Researcher: Which surface does this 75-residue minibinder cover on its target, a DUF302 domain-containing protein from Cytophagales?

Target: MTFYSRKLKMPFEEVLNKVIQNLTQQGFTVIHMLDLRDIFQNRPGVELRNYKILGVYNPGLAYRAITLAPHIGIMLPCNVVIQESENGEVDISAINPLETIAPDQQTPALEDIAQETGIRLRASVDFIARASRQPGLAGSTIP

Starting binder: SRVTAAELRRAIRRARRAGRLDLPIPKLDEADDDDEVDLDELLAEMVAFYTHNYGDEGPAIAREVLRILKEELAQ

Predicted starting complex, target first:
Amino acid sequence: MTFYSRKLKMPFEEVLNKVIQNLTQQGFTVIHMLDLRDIFQNRPGVELRNYKILGVYNPGLAYRAITLAPHIGIMLPCNVVIQESENGEVDISAINPLETIAPDQQTPALEDIAQETGIRLRASVDFIARASRQPGLAGSTIP
Amino acid sequence: SRVTAAELRRAIRRARRAGRLDLPIPKLDEADDDDEVDLDELLAEMVAFYTHNYGDEGPAIAREVLRILKEELAQ
């Protein structure tokens, strides 16, 4: 299964805030956030780096998808994973929804929805990378 | 000019299948198939959207996207 992924040299909370901002700009609602490190922190013998799963969906696209394929809710919300790596970088991963539809179940209308959703998920991740390269983000210091 | 949301969705799909378009298209998320879309309004929304994400290149990107979609709509 193909997914979109990026690694960024940016603080975890900054990545999290920017990805939520970008997803919202792309028309997604963040319906839940699972903080796996928090969930596991009181379990003996378990250590996990910061790892969050966002559940996101676009209401208009989701309504159209459910109308066309009533069981599509198994694939809604879409998961976006934000996790910390060993070297302090932050990995963002999002599914490509088009890859989740069986070929014999794909209609043009479902293809449209899945492709728009996937392109927007990828853009939401890509726009974080562009912002991290702008001098103005570091420019909260005096120029 | 004005087209239906269904016509515009088909144009977007054709452009994407042809590898001519790999960018988000705002405006259509909640539209019914028979709703009309004003292409001048679509252009304005794309200019705003792409300017936010690409800066000064945004308007040029929006115009190129619209050009591609108009070619597909003409077919």

Modeller: A mostly helical one. The binder's first helix sets arginines against the target's acidic Glu111, Asp112 and Glu116. The following loop crosses target Ile119 and Arg120, and the second helix reaches target Gln25, Gln26 and Phe127. All structures and binding outcomes here are computed predictions, not measurements.

Researcher: With the starting binder as the baseline, what is the expected outcome of Asp22Arg?

Modeller: Binding is likely much impaired. In the binder's loop, Asp22 forms a salt bridge with target Arg122. Reversing the charge plausibly turns attraction into repulsion, and the mutant has no reliable placement on the target.

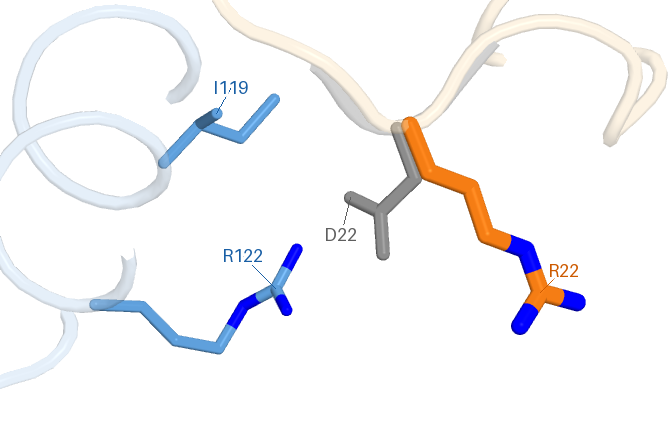
Asp22Arg overlaid on the baseline pose, with the old side chain gray, the new one orange, and target Ile119 and Arg122 blue. The close-ups each come from a single predicted structure, whose polar contacts are dashed; the text follows the consensus of the predictions, so the two can differ.

Researcher: Does Arg17Ile with Asp22Tyr bind more tightly or more loosely?

Modeller: Far more loosely, by prediction. Two salt bridges become impossible, from binder Arg17 in the first helix to target Glu111 and from binder Asp22 to target Arg122. No dependable pose emerges, and I cannot divide the loss between the substitutions.

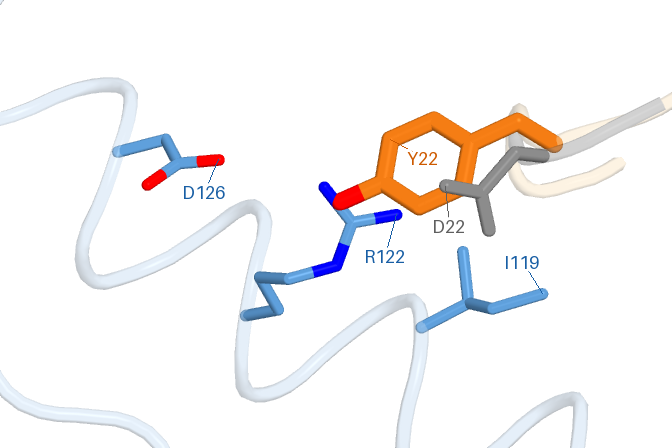
Asp22Tyr overlaid on the baseline pose, near target Ile119, Arg122 and Asp126.

Researcher: After Tyr54Leu, does binding go down?

Modeller: No, predicted binding goes up, and this mutant becomes the baseline. In the second helix, leucine keeps tyrosine's contact with target Phe127 and adds target Pro135, both suitable nonpolar partners. Elsewhere, binder Arg17 gains a salt bridge to target Asp112 and binder Pro24 meets target Gln26 and Ala123, while binder Arg13 loses some packing. The benefit may therefore be spread across the interface.

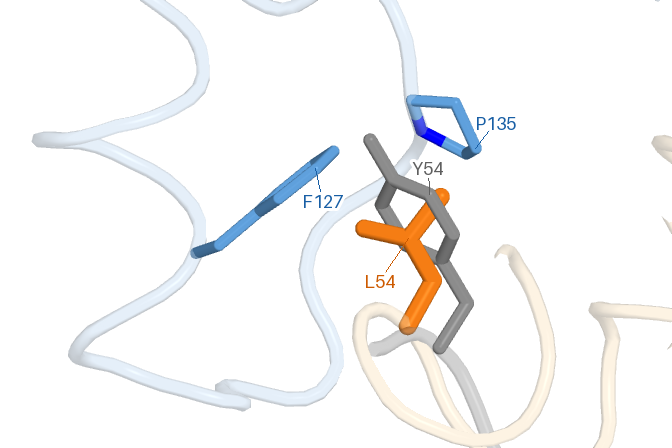
Tyr54Leu in the mutant's pose, beside target Phe127 and Pro135.

Researcher: Should Asp29Glu go into affinity maturation?

Modeller: No, it is predicted to undermine binding severely. Binder Asp29, in the loop, hydrogen-bonds to target Asn58 and pairs with target Arg120. Glutamate keeps the charge but is one carbon longer, and no convincing complex forms, suggesting that the acid's exact reach matters.

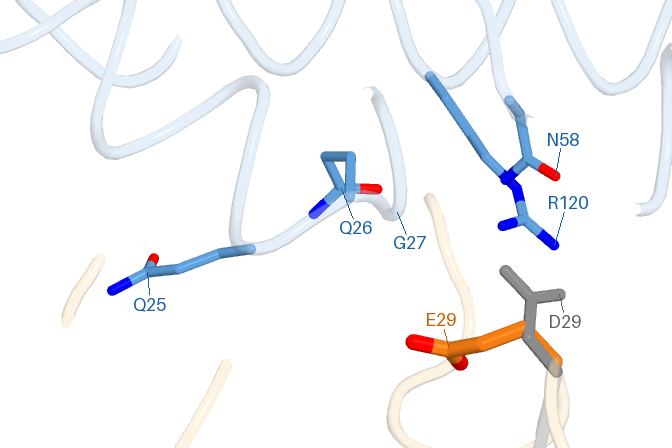
Asp29Glu overlaid on the baseline pose, near target Gln26, Asn58 and Arg120.

Researcher: What should I expect from Leu23Phe?

Modeller: Binding is likely comparable, so the baseline stays. This loop leucine only grazes target Ile119 and Pro135, and phenylalanine grazes just Ile119. The binder shifts, its Arg13 pairing with target Asp112 and its Leu54 meeting target Arg130, but the larger ring finds no snug site.

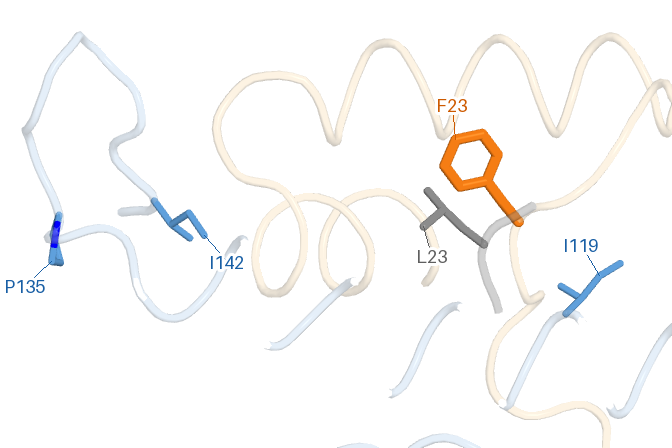
Leu23Phe beside target Ile119, Pro135 and Ile142.

Researcher: Is binding tighter or looser with Pro24Glu and Asp29Leu?

Modeller: Much looser in the prediction, with no trustworthy pose. Binder Pro24 rests against target Gln26, Ala123 and Phe127, where a flexible, charged residue may fit poorly. Leucine also cannot make Asp29's polar links to target Asn58 and Arg120. Either substitution could be responsible.

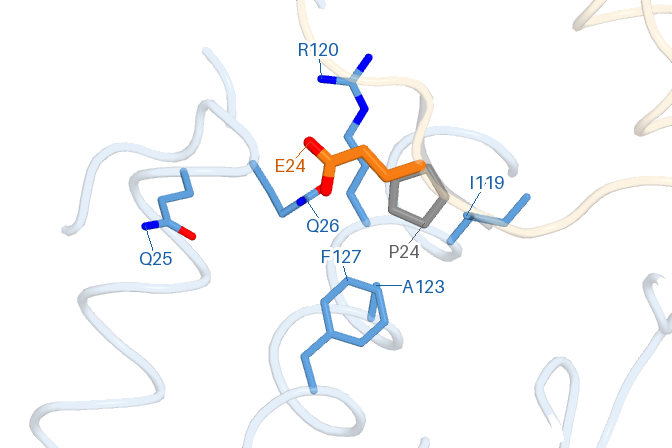
Pro24Glu overlaid on the baseline pose, near target Gln26, Ala123 and Phe127.

Researcher: Does binding fall with Arg16Phe and Asn53Asp?

Modeller: Yes, it is expected to fall sharply. Binder Arg16 forms a salt bridge with target Glu116, which phenylalanine cannot, and binder Asn53 lies against target Phe127, an unpromising neighbour for an acid. Both explanations are inferences, since the mutant's position is uncertain.

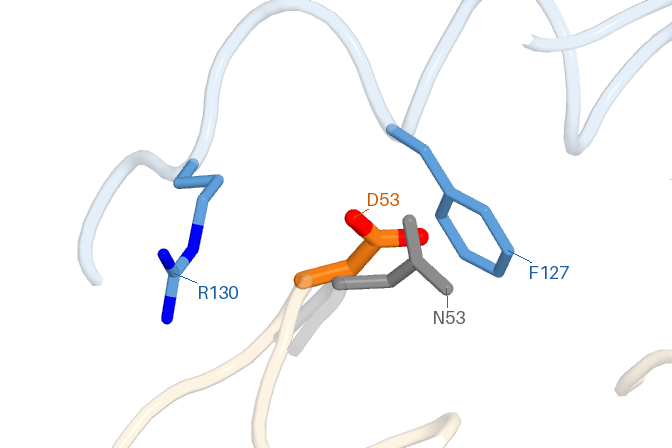
Asn53Asp overlaid on the baseline pose, near target Phe127 and Arg130.

Researcher: Is Leu21Thr worth carrying forward?

Modeller: No, modelled binding suffers badly, and no clear pose remains. Binder Leu21 only brushes target Ile119, so the contacts do not explain this. Perhaps leucine helps to shape the binder's loop.

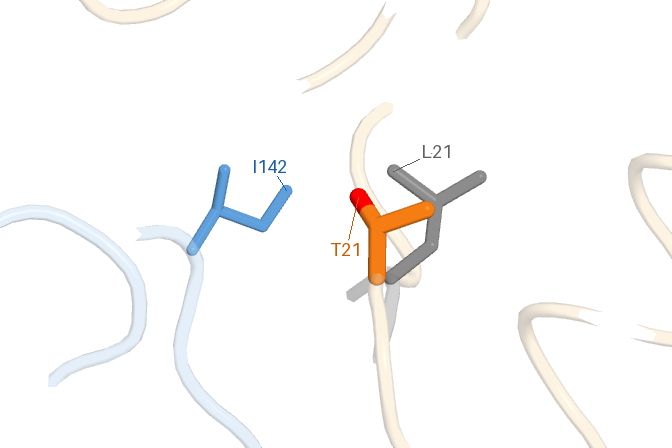
Leu21Thr overlaid on the baseline pose, near target Ile142.

Researcher: What is the outlook for Asp29Ile?

Modeller: Binding is likely impaired. Isoleucine lies against target Leu61 and Glu116, but gives up the hydrogen bond to target Asn58 and the salt bridge to target Arg120. The packing apparently does not repay those losses.

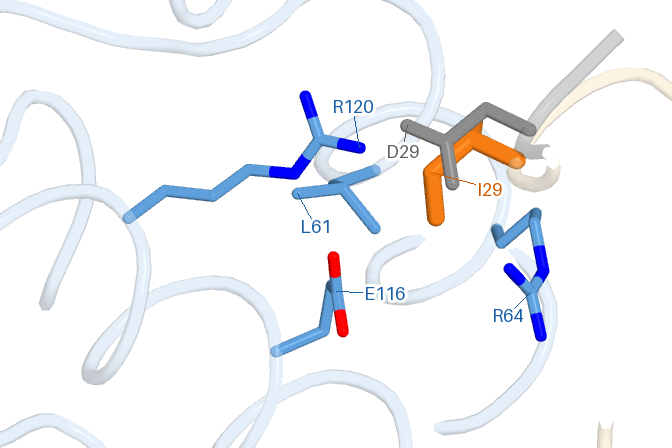
Asp29Ile in the mutant's pose, among target Leu61, Arg64, Glu116 and Arg120.

Researcher: Do Ile12Tyr and Gly19His together tighten or loosen binding?

Modeller: They are predicted to loosen it greatly, leaving no credible placement. Binder Ile12, in the first helix, lightly touches target Glu116, while the backbone of binder Gly19 hydrogen-bonds to target Ser140. Tyrosine might crowd the helix, or histidine might disfavor a turn that glycine allows, but neither is tested alone.

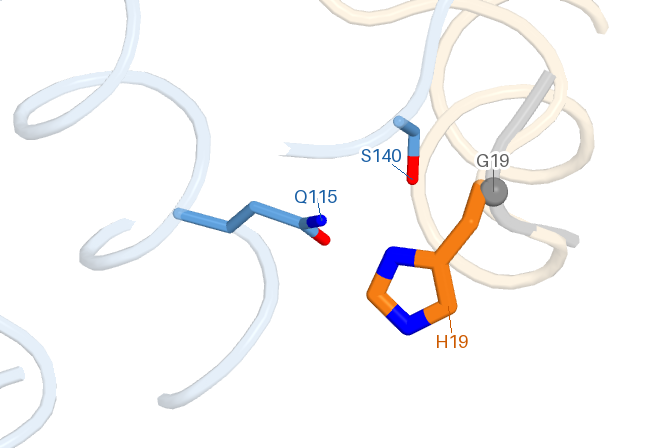
Gly19His overlaid on the baseline pose, near target Gln115 and Ser140.

Researcher: With Lys27Arg and His52Pro, does binding drop?

Modeller: No, computed binding rises, and both join Leu54 in the baseline. Binder His52 only skims target Arg130, whereas proline settles against target Gln25. Loop position 27 has no lasting target contact with either side chain. The binder shifts, so its Arg13 regains packing against target Pro108 and Glu111 and its Pro24 leaves target Gln26 and Ala123. Proline makes the visible new contact, but the credit belongs to the pair.

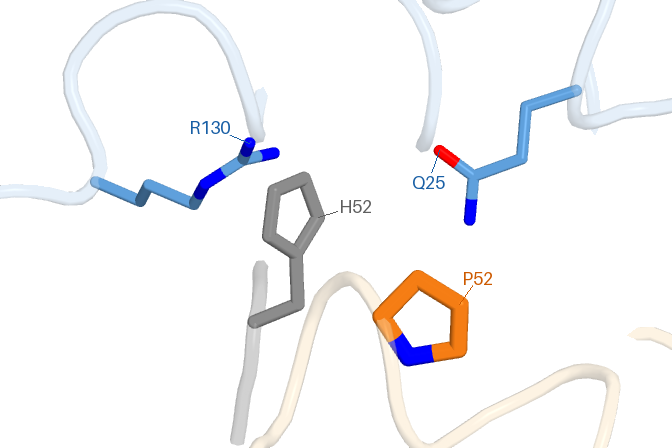
His52Pro beside target Gln25 and Arg130.

Researcher: Should Leu54Tyr, restoring the original residue, go forward?

Modeller: Yes, it is predicted to boost binding greatly, and this becomes the baseline. Both side chains contact target Phe127, and binder Glu30 loses its packing against target Gly60, so the contacts hardly explain the gain. Since leucine is favored before Lys27Arg and His52Pro, the preference seems to depend on context. The shifted pose may suit an aromatic ring better.

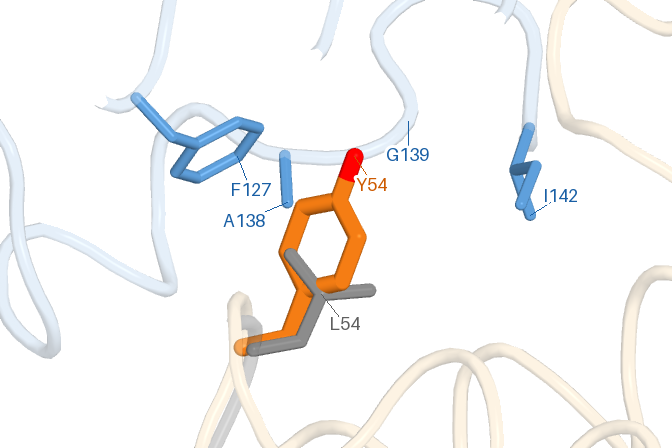
Leu54Tyr beside target Phe127, Ala138, Gly139 and Ile142.

Researcher: How is Asp29Leu alone expected to compare with this baseline?

Modeller: Binding is likely far weaker. The pose moves, with leucine against target Leu61, Arg64 and Ile113. The substitution removes an acid from beside target Glu116, but losing the links to target Asn58 and Arg120 appears to outweigh any relief from repulsion.

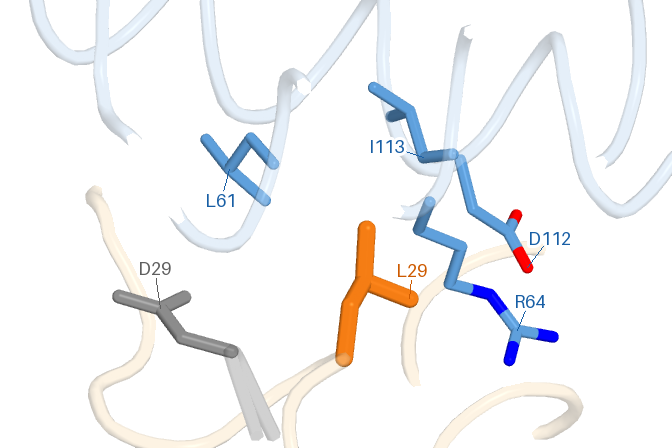
Asp29Leu in the mutant's pose, among target Leu61, Arg64, Asp112 and Ile113.

Researcher: Does the Asn53Tyr mutant hold more tightly or more loosely?

Modeller: More loosely, as modelled. Tyrosine keeps the contact with target Phe127 and both hydrogen-bonds to and leans on target Gln25. However, binder Pro52 loses its own contact with that glutamine, so the bigger side chain may gain its place at a neighbour's expense.

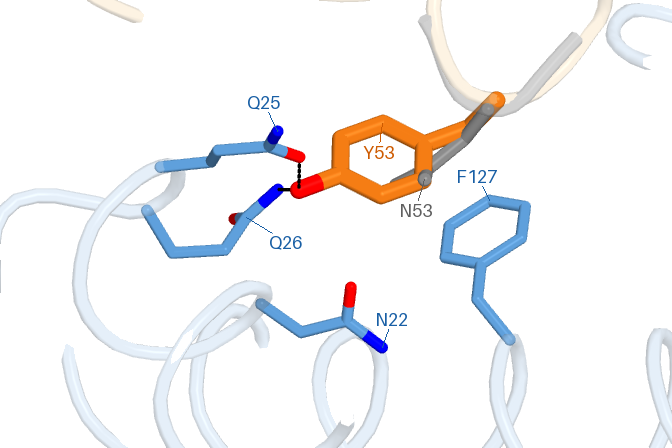
Asn53Tyr beside target Asn22, Gln25, Gln26 and Phe127.

Researcher: Does binding decline after Glu30Asp with Tyr54Leu?

Modeller: Yes, predicted binding declines. The pose shifts, although either acid at binder position 30 scarcely reaches target Gly60 and leucine still meets target Phe127. This fits a preference for Tyr54 in the present baseline, but the shorter acid may contribute too.

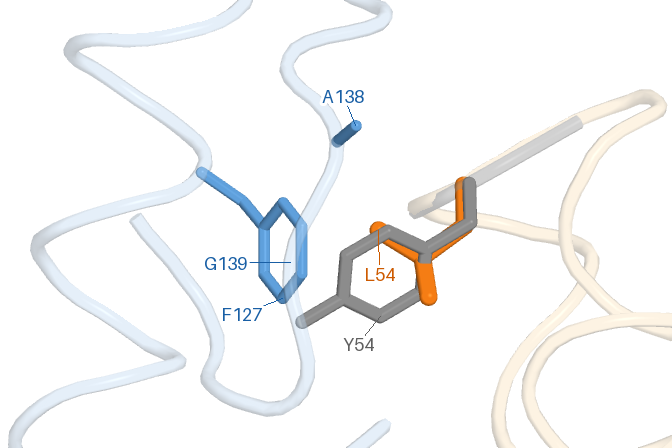
Tyr54Leu beside target Phe127, Ala138 and Gly139.

Researcher: Do Arg20Asp and Asn53Gln belong in affinity maturation?

Modeller: No, together they are expected to weaken binding greatly. In the loop, binder Arg20 has a faint contact with target Thr141 that aspartate does not keep. Glutamine stays on target Phe127 and adds hydrogen bonds to target Gln26 and the backbone of target Ala123. Those bonds come with a shifted pose and a charge reversal, and I cannot separate their effects.

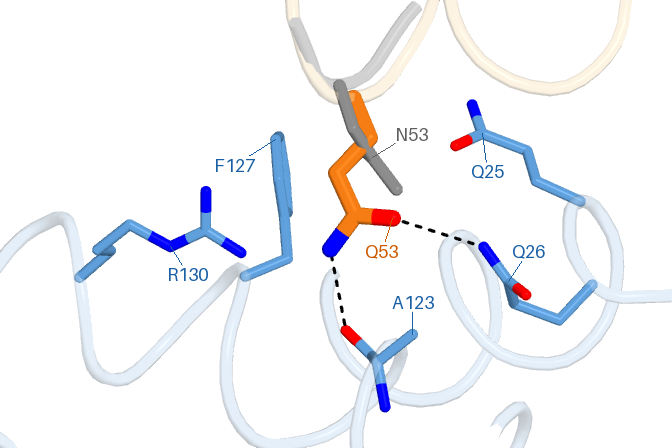
Asn53Gln among target Gln25, Gln26, Ala123, Phe127 and Arg130.

Researcher: What is the prediction for Leu21Ile with Glu30Phe?

Modeller: Binding is likely impaired. Phenylalanine lies against target Pro59 and Gly60, where glutamate hardly touches. Binder position 21 trades a glancing contact with target Thr141 for others with Gly136 and Leu137, which binder Asp22 and Leu23 respectively also engage. The added contacts do not explain the decline, though this rearrangement may be unfavorable.

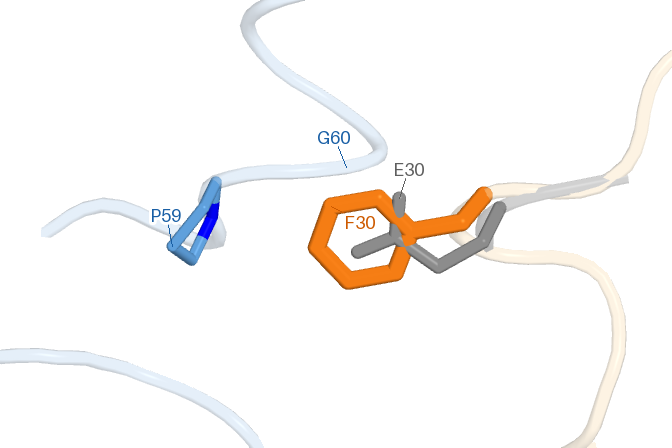
Glu30Phe beside target Pro59 and Gly60.

Researcher: Is the hold tighter or looser with Asp22Asn?

Modeller: Far looser, according to the prediction. In this baseline, binder Asp22 sits against target Thr141 and hydrogen-bonds to it through both backbone and side chain. Asparagine loses these contacts and merely brushes target Ile119. The two residues are similar in size, which suggests that the carboxylate itself matters.

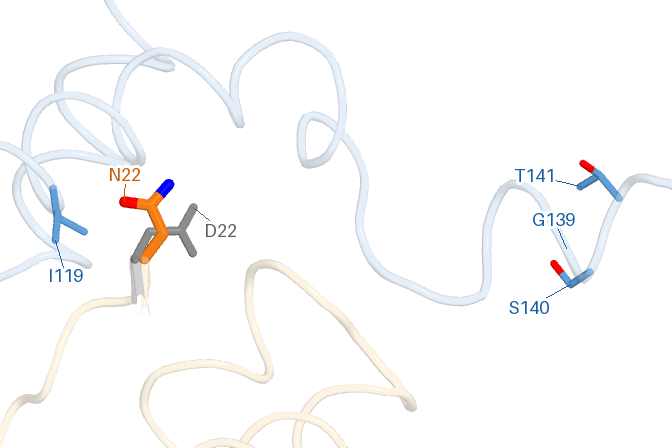
Asp22Asn beside target Ile119, Gly139, Ser140 and Thr141.

Researcher: Does binding go down with Arg9Trp and Tyr54Asp?

Modeller: Yes, computed binding drops steeply. In the first helix, tryptophan removes a positive charge from beside target Arg64 and contacts target Leu61, Asp112 and Glu116. At binder position 54, aspartate still touches target Phe127, but offers a small charged group in place of a ring. That is a plausible cost, although tryptophan may share the blame.

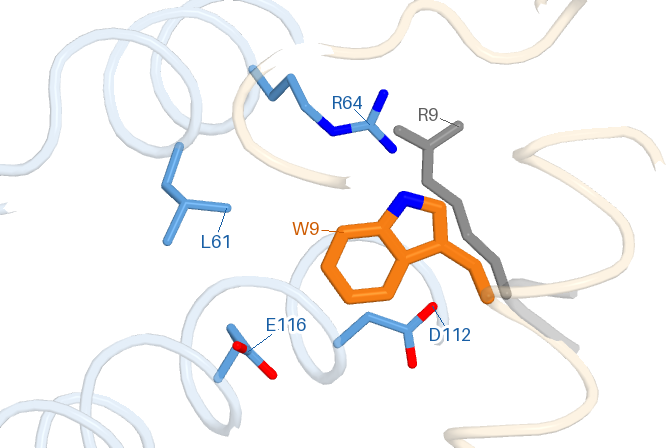
Arg9Trp among target Leu61, Arg64, Asp112 and Glu116.

Researcher: Which design comes out best overall?

Modeller: The one carrying Lys27Arg and His52Pro, with Tyr54 restored. It has a confidently modelled interface and is predicted to bind far better than the starting binder.

Final binder: SRVTAAELRRAIRRARRAGRLDLPIPRLDEADDDDEVDLDELLAEMVAFYTPNYGDEGPAIAREVLRILKEELAQ

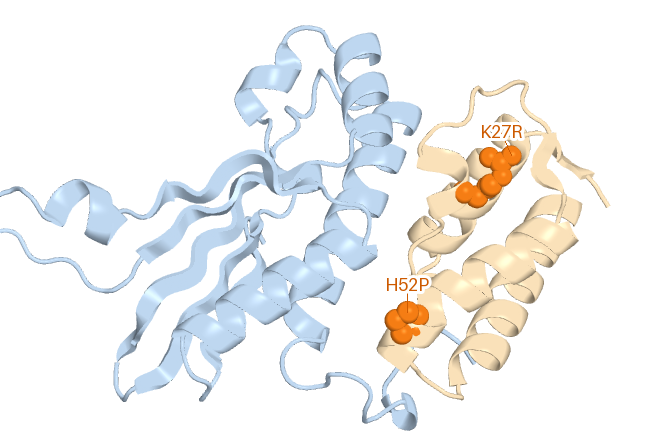
The final complex, with the target pale blue, the binder pale orange, and the Lys27Arg and His52Pro side chains as orange spheres.

Researcher: What does this target want from a binder?

Modeller: The predictions favor two aspartates in the binder's loop. Asp29 links to target Asn58 and Arg120, and neither a longer acid nor the hydrophobic residues tried can replace it. Asp22 meets target Arg122 or Thr141, depending on the design, and even asparagine fares much worse. Binder Leu21 is also worth keeping despite its slight contact, whereas position 23 tolerates phenylalanine.

Along the first helix, the favored design sets Arg13, Arg16 and Arg17 against target Asp112, Glu116 and Glu111 respectively, though no mutant isolates their contributions. At the second helix, it places Phe49 on target Gln26, Pro52 on target Gln25, and a compact Asn53 and aromatic Tyr54 on target Phe127. The preference for that tyrosine appears only with binder Arg27 and Pro52 present.

The predictions argue against altering either loop aspartate or enlarging binder Asn53 and, less certainly, against putting acids beside target Phe127. Extra contacts alone are a poor guide, since several mutants gain them and are still predicted to bind more weakly.